# Designing a minibinder for a bacterial EAL domain

How does a small protein grip a surface that is part grease, part bare backbone and part charge? The site on this bacterial EAL domain-containing protein poses that problem. It sets a hydrophobic helix face beside the edge of a β-strand, with loops and charged side chains around them. Our 78-residue binder approaches with a helix and a β-sheet of its own.

All structures and binding effects here are computed, and none is measured.

Target sequence: MNIALNVSSRQFDQQGLIEIVKDALQNAMISPQCLELEITESIIMRNPEKAIRTLTELKAMGIQIAIDDFGTGYSSLSYLKRLPLDFLKIDISFVKNLASDPNDQAIVRATIAMAHSLNLKTIAEGVETEAQLSFLQEHGCDEIQGYLFSRPLPAEEIPGILAKGYL

Starting binder: SNMTVKVYVDEETGDVRIVIDIGKRSITANIYPGPDIVIMIVDIRDDDGDTVRATIRLPKEQEDKFQVFLNTLTRRMQ

Every mutation is in the binder, and each mutant is made from and compared with the best design so far.

## Asp15→Asn

Problem: Asp15, in the binder's second strand, forms a salt bridge with target Arg151. Can the neutral Asp15→Asn mutant out-bind the starting design?

Solution: No, the prediction is a tie, so Asp15 stays. The binder shifts, and Asn15 only grazes target Leu148 and Leu153. The salt bridge seems to be worth little.

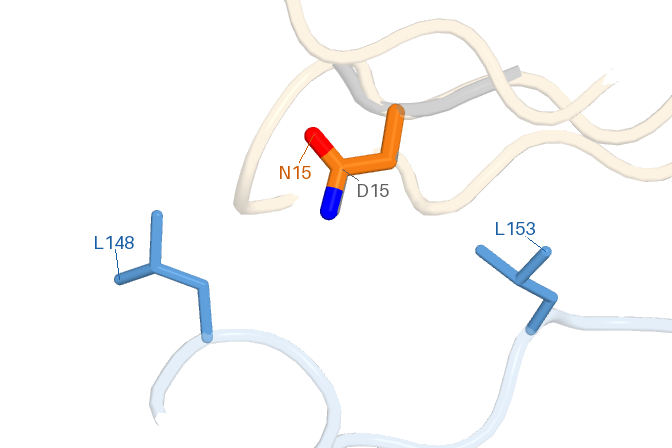
Asp15→Asn near target Leu148 and Leu153, with the old binder overlaid on the new pose; in close-ups the old side chain is gray, the new one orange and target residues blue. Only one of the repeated predictions is pictured each time, with dashes for its possible hydrogen bonds; the text follows the consensus of the predictions, so the two can differ.

## Asp48→Thr and Thr72→Ser

Problem: Loop residue Asp48 brushes target Ser8 and Arg46. Thr72, in the binder's helix, rests against target Ala24 and Asn27 and hydrogen-bonds to the latter. Are Asp48→Thr and Thr72→Ser a good or bad idea for binding?

Solution: Neither, really. Predicted binding holds steady, and the pair is dropped. Thr48 skims target Arg46, while Ser72 keeps the Ala24 contact and the Asn27 bond. The hydroxyl shared by serine and threonine probably suffices here.

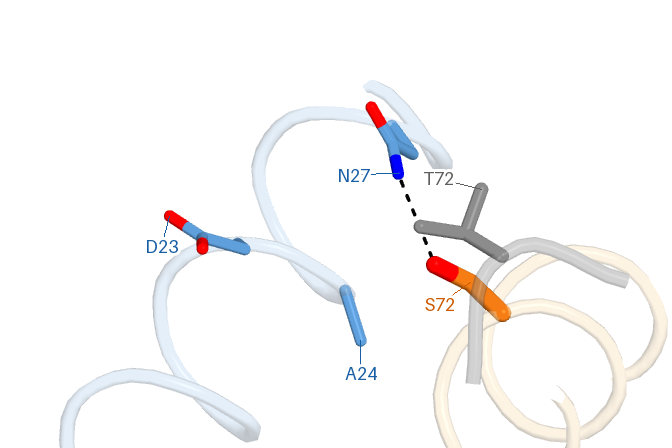
Thr72→Ser with target Asp23, Ala24 and Asn27.

## Ile41→Lys

Problem: Ile41, in the fourth strand, lies against target Pro152. If the binder carried Ile41→Lys, would it bind more strongly?

Solution: No, modelled binding stays about the same, and Ile41 remains. In a shifted pose, Lys41 forms a salt bridge with target Glu125 and a hydrogen bond with Gln145. These may only repay the lost hydrophobic contact and the cost of taking charges out of water.

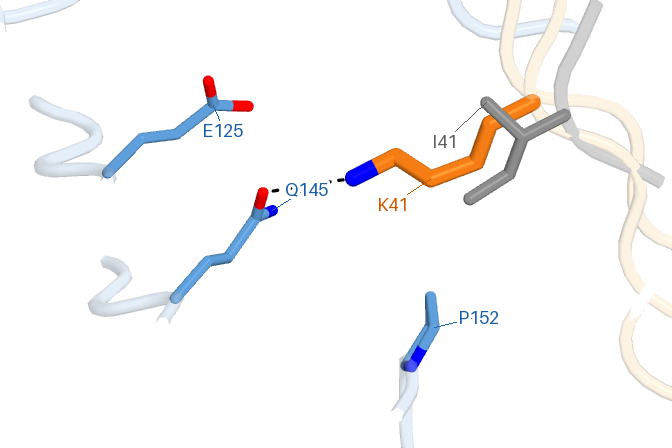
Ile41→Lys with target Glu125, Gln145 and Pro152.

## Val52→His and Leu58→Ile

Problem: In the fifth strand, which pairs with the target's strand edge, Val52 touches target Leu17 and Leu37, and Leu58 touches Ile30 and Cys34. Is it true that Val52→His and Leu58→Ile would leave binding unaffected?

Solution: No, predicted binding drops, and neither is kept. His52 loses target Leu37, Ile58 loses Ile30, and binder Leu73 comes away from the target helix. A polar ring among leucines could be responsible, as could the altered branching at 58.

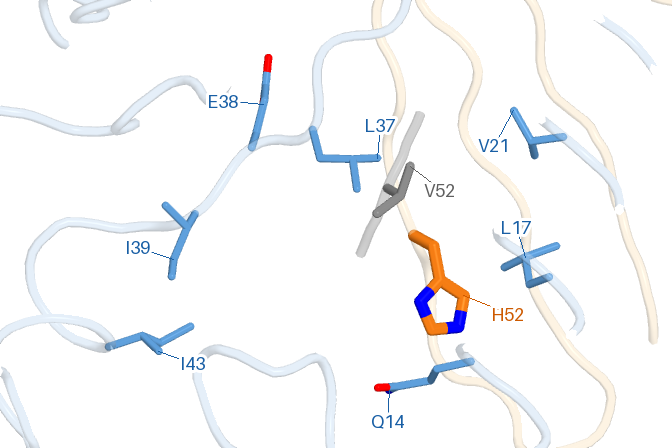
Val52→His with target Leu17, Leu37 and their neighbours.

## Arg53→His and Ile56→Tyr

Problem: In the same strand, Arg53 pairs backbones with target Glu38, and Ile56 nestles against target Ile30 and Leu35. Suppose the binder acquires Arg53→His and Ile56→Tyr. Which way does binding move?

Solution: Sharply downward in the prediction, so both are discarded. The mutant has no reliable placement from which to read contacts. Tyrosine may crowd the strand pairing, but His53 cannot be cleared of blame.

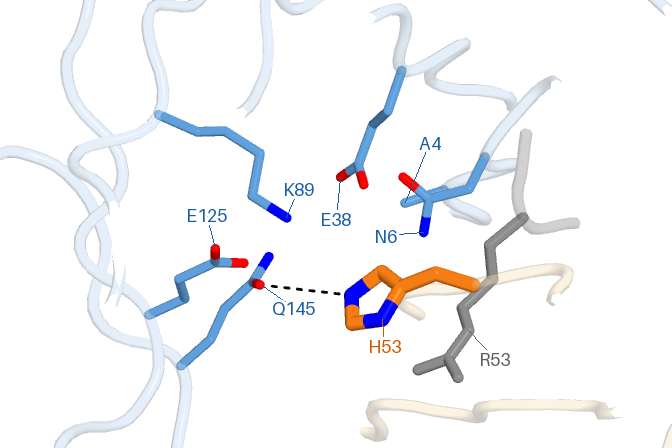
Arg53→His with target Glu38, Lys89 and Glu125.

## Phe69→Gly and Arg75→His

Problem: On the binder's helix, Phe69 covers target Ala24, Leu25 and Ile30, while Arg75 just reaches Asn27. Can a mutant with Phe69→Gly and Arg75→His out-bind the best design so far?

Solution: No, it is predicted to fall far short and is set aside. No dependable complex emerges. Glycine is the likelier culprit, since it removes a large hydrophobic surface and tends to loosen helices, though it is not tested alone.

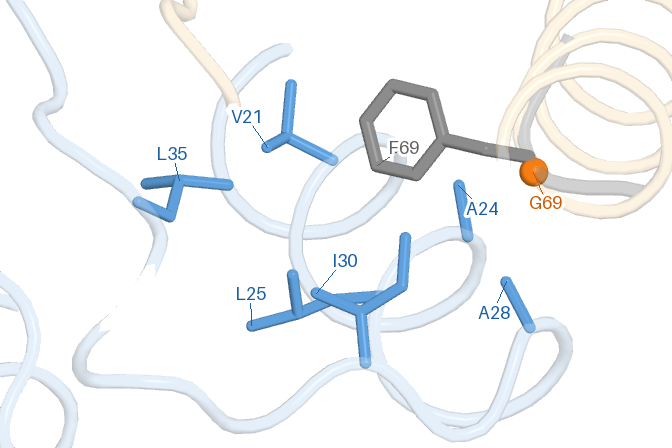
Phe69→Gly, overlaid on the earlier pose, with target Ala24, Leu25 and Ile30.

## Ile44→Val and Ala54→Gly

Problem: Ile44, in the fourth strand, grazes target Leu17 and Val21. Ala54, in the fifth, touches target Leu35. Ile44→Val and Ala54→Gly each remove a carbon: good idea or bad?

Solution: Neither, as computed binding holds steady, and the design stays unchanged. Val44 has no lasting target contact, and Gly54 only skims the target strand. The trimmed carbons may contribute little, or a new salt bridge from binder Arg57 to target Glu143 may compensate.

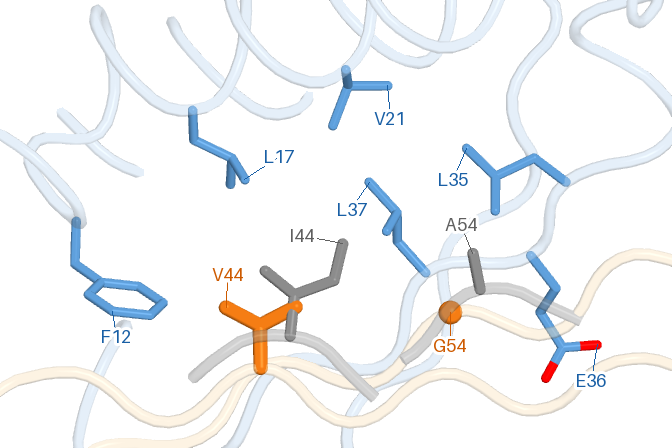
Ile44→Val and Ala54→Gly with target Leu17, Val21 and Leu35.

## Asp50→Glu and Leu73→Gly

Problem: Asp50, in the fifth strand, touches target Ile43 and forms a salt bridge with target Arg46. Helix residue Leu73 sits against target Ile20, Val21 and Ala24. Would Asp50→Glu with Leu73→Gly strengthen binding?

Solution: No, it is expected to weaken greatly, and the pair is rejected. The model cannot place this mutant with confidence. Glutamate preserves the charge, so suspicion falls mainly on the hole left by leucine, although the effects are not separated.

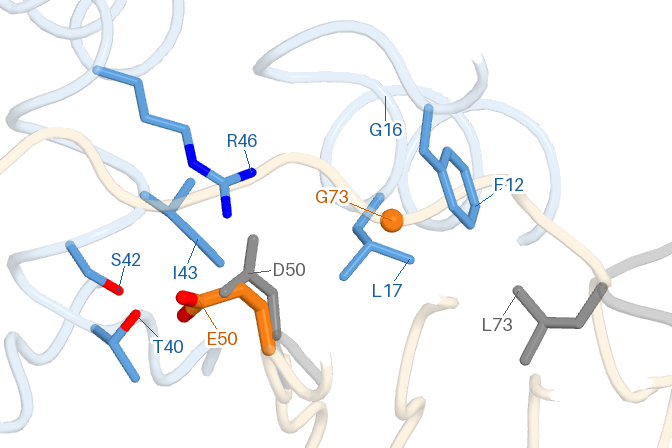
Asp50→Glu and Leu73→Gly, overlaid on the earlier pose, with target Leu17, Ile43 and Arg46.

## Ile56→Trp

Problem: Ile56 points from the pairing strand toward target Ile30 and Leu35. Is it true that Ile56→Trp, another hydrophobic residue, would leave binding unaffected?

Solution: No, predicted binding drops steeply, so Ile56 stays. Again no trustworthy pose is found, and this time a single mutation is responsible. The space probably fits isoleucine closely and cannot take a broad ring, which would also explain the tyrosine mutant.

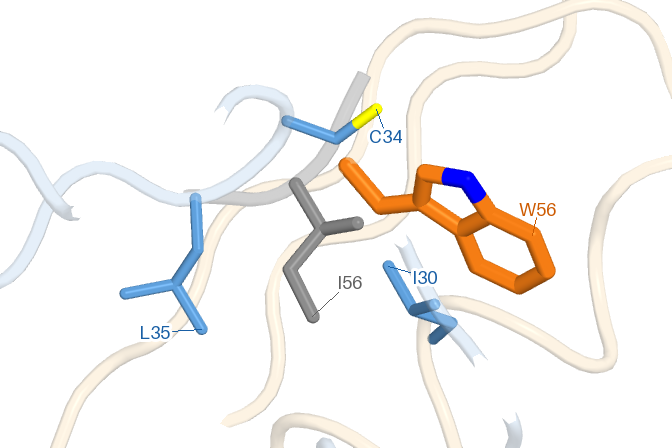
Ile56→Trp, overlaid on the earlier pose, with target Ile30, Cys34 and Leu35.

## Asp15→Glu and Arg76→Tyr

Problem: Asp15 still pairs with target Arg151. Arg76, late in the binder's helix, lies along target Ile20 and forms a salt bridge with Asp23. If the binder acquires Asp15→Glu and Arg76→Tyr, which way does binding move?

Solution: Upward, the model predicts, and this mutant becomes the best design so far. Glu15 makes no lasting target contact. Tyr76 lies against target Ile20 and Asp23 and hydrogen-bonds to Asp23. As the binder shifts, its Arg53 and Arg57 form salt bridges with target Glu125 and Glu143. A ring with a hydroxyl plausibly suits a spot where grease meets charge, but neither mutation can claim the gain alone.

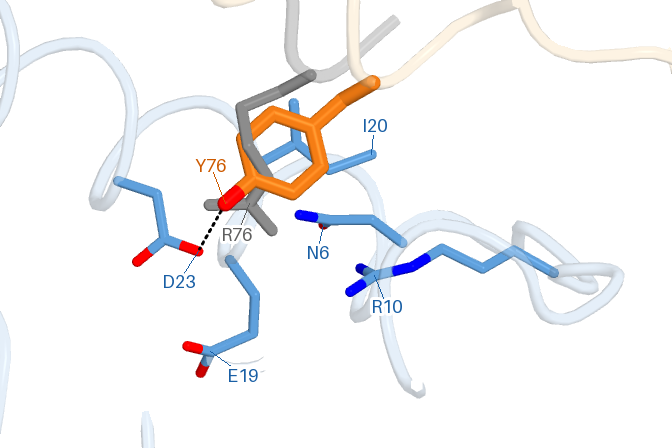
Arg76→Tyr with target Glu19, Ile20 and Asp23.

## Ile44→Leu and Val68→Arg

Problem: Ile44 makes glancing contact with target Leu17 and Val21, and helix residue Val68 touches target Ala28. Can a mutant with Ile44→Leu and Val68→Arg out-bind the best design so far?

Solution: No, it falls short in the prediction and is dropped. Yet Leu44 settles against target Leu17, and Arg68 reaches both Asn27 and Ala28. These contacts do not explain the loss.

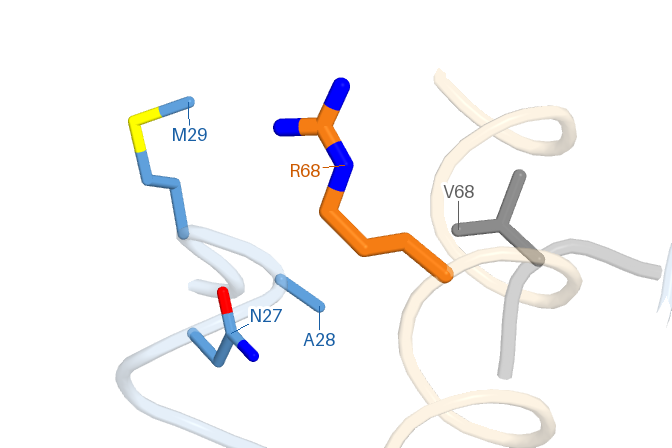
Val68→Arg with target Asn27, Ala28 and Met29.

## Asp46→Gly

Problem: Binder Asp46, in the fourth strand, presses against target Phe12 and Leu17. Asp46→Gly removes its side chain: good idea or bad?

Solution: Good idea. Predicted affinity rises, and Gly46 is carried forward. Glycine itself hardly touches the target, but the binder resettles. Its Asp47 now hydrogen-bonds to the backbone of target Phe12, including through its own backbone, and its Asp50 meets target Asp13. Glycine probably gives the chain the room or flexibility to approach this loop.

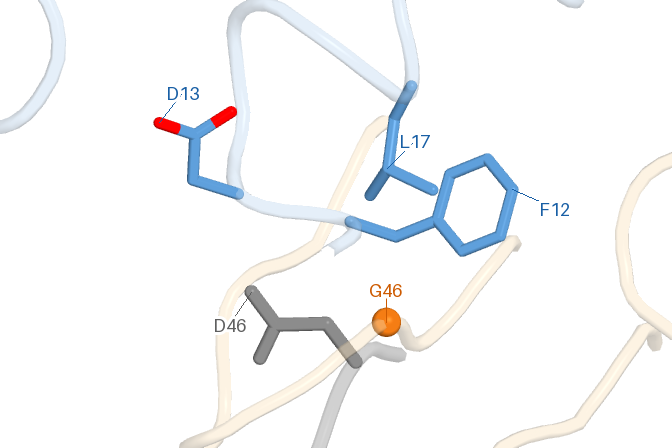
Asp46→Gly with target Phe12, Asp13 and Leu17.

## Asp50→Leu and Met77→Val

Problem: Asp50 now touches target Asp13 and hydrogen-bonds to the backbone of Gln14. Met77, at the end of the binder's helix, contacts target Phe12 and Ile20. Would Asp50→Leu with Met77→Val strengthen binding?

Solution: No, modelled binding weakens greatly, and neither is kept. Leu50 lies against target Ile43 and Arg46 instead, and the shorter Val77 loses Ile20. Binder Arg25 and Asp47 lose their bonds to the target loop. Leucine's side chain cannot hydrogen-bond, which may help unseat this region, but valine could share the blame.

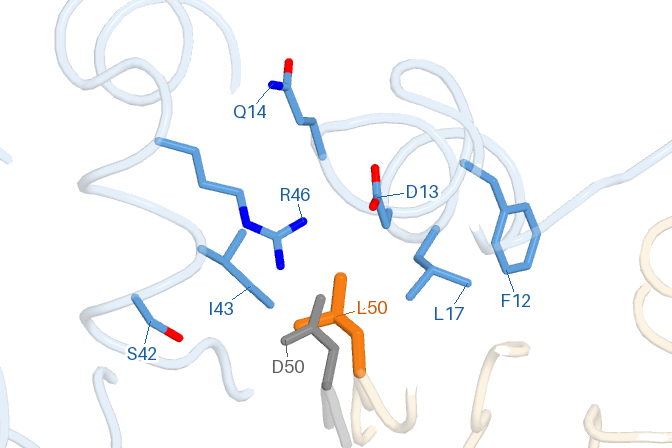
Asp50→Leu with target Asp13, Gln14, Ile43 and Arg46.

## Arg25→Ile

Problem: Arg25, in the third strand, hydrogen-bonds to the backbone of target Arg10 and leans on Phe12. Is it true that Arg25→Ile would leave binding unaffected?

Solution: No, computed binding drops, so Arg25 stays. Ile25 still touches target Phe12 but makes no bond to Arg10, and binder Asp47 loses part of its hold on Phe12. Hydrophobic contact alone appears insufficient here.

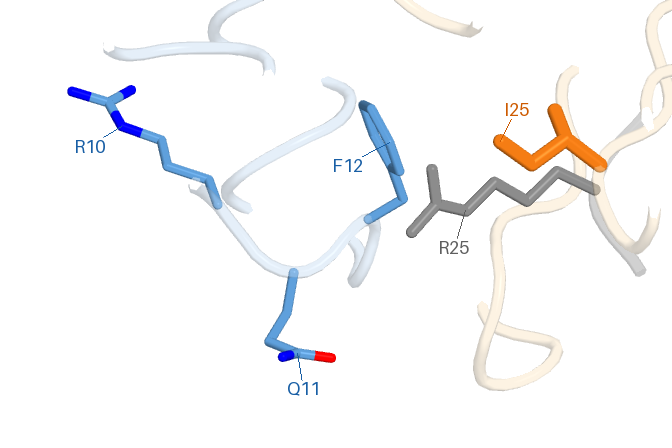
Arg25→Ile with target Arg10, Gln11 and Phe12.

## Asn2→Pro and Gly46→Asp

Problem: Asn2, near the binder's N-terminus, has no lasting target contact, and Gly46 skims target Phe12 and Leu17. With Asn2→Pro and Gly46→Asp, which way does binding move?

Solution: Downward, the model predicts, and the pair is discarded. Pro2 stays clear of the target. Binder Asp46 touches target Leu17 and gains a salt bridge with target Arg46, but binder Arg25 and Asp47 lose their bonds to the loop. Those backbone bonds seem to be worth more than the added charge pairing.

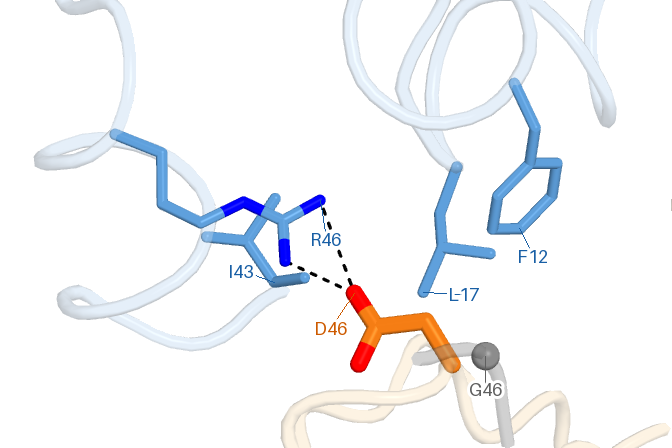
Gly46→Asp with target Phe12, Leu17, Ile43 and Arg46.

## Gly46→Ala

Problem: Gly46 sits just within reach of target Phe12 and Leu17, both hydrophobic. Can the Gly46→Ala mutant out-bind the best design so far?

Solution: No, it is predicted to fall short, and glycine stays. Ala46 makes firmer contact with both residues, yet binder Arg25 and Asp47 again lose their bonds to the loop. Since even an uncharged methyl does this, the issue is probably space or backbone shape.

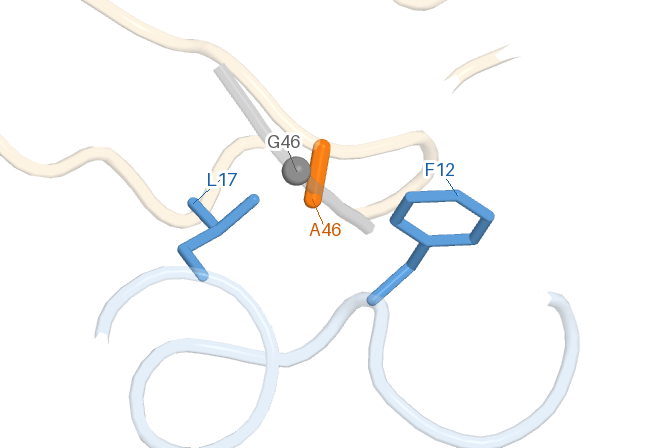
Gly46→Ala with target Phe12 and Leu17.

## Ile56→Ala and Phe69→His

Problem: Ile56 contacts target Ile30 and Leu35, while Phe69 now spans target Val21, Ala24, Leu25 and Ile30. Ile56→Ala with Phe69→His: good idea or bad?

Solution: Bad idea. Predicted binding plunges, no reliable pose is found, and both are rejected. Alanine probably underfills the space that aromatic rings overfill, and histidine brings polarity to a greasy patch. Either could be enough.

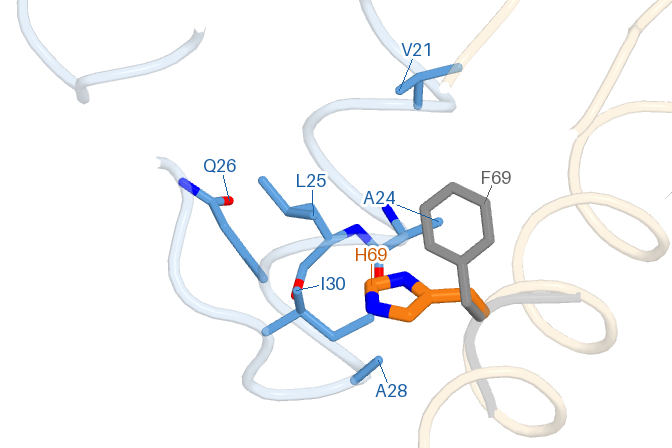
Phe69→His, overlaid on the earlier pose, with target Val21, Ala24, Leu25 and Ile30.

## Arg25→Gln

Problem: Arg25 bonds to the backbone of target Arg10 while lying against Phe12. If the binder carried Arg25→Gln, would it bind more strongly?

Solution: No, binding is expected to weaken, and Arg25 is retained. Gln25 keeps the Arg10 bond but loses Phe12, and binder Asp47 loses its backbone pairing with Phe12. Isoleucine and glutamine each do half the job, which suggests that arginine's long stem and polar tip both matter.

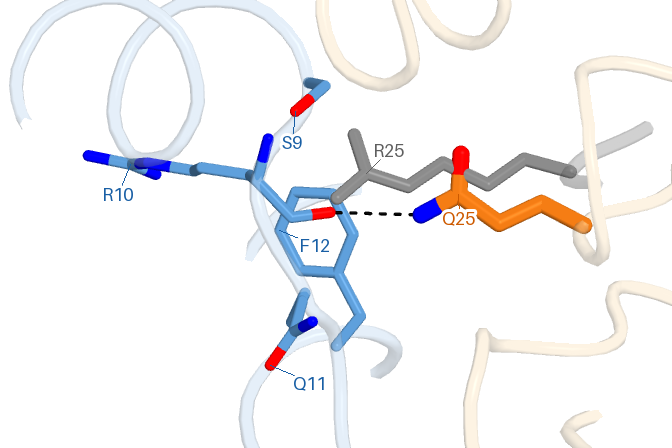
Arg25→Gln with target Arg10, Gln11 and Phe12.

## The resulting design

The best design overall carries Asp15→Glu, Asp46→Gly and Arg76→Tyr. It has a confidently modelled interface and is predicted to bind far better than the starting design.

Final binder: SNMTVKVYVDEETGEVRIVIDIGKRSITANIYPGPDIVIMIVDIRGDDGDTVRATIRLPKEQEDKFQVFLNTLTRYMQ

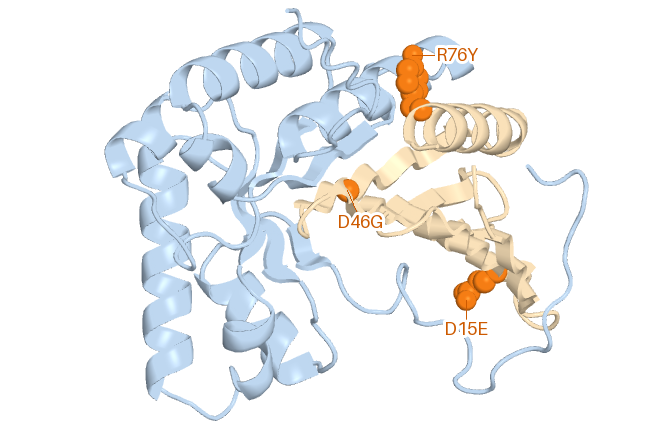
The final complex, with the target pale blue, the binder pale orange and side chains that differ from the start as orange spheres.

## What this target wants

The predictions favor a binder whose Arg53, Thr55 and Arg57 pair backbones with target Glu38, Glu36 and Cys34. Beside that pairing, they favor well-fitted hydrophobic side chains: binder Val52, Ile56 and Leu58 on the strand, and Phe69, Leu73 and Met77 on the helix. Of these, only Ile56 is tested alone.

At the target's loop from Arg10 to Gln14, they favor glycine at binder position 46, which appears to let Asp47 reach the backbone, supported by Arg25 and probably Asp50. Tyr76 seems to suit target Ile20 and Asp23, though it arrives together with Glu15.

The changes to avoid are large rings at binder position 56, small or polar replacements at the main hydrophobic positions, and side chains at 46. Extra salt bridges are no guarantee of better predicted binding, especially when they come at the cost of backbone hydrogen bonds.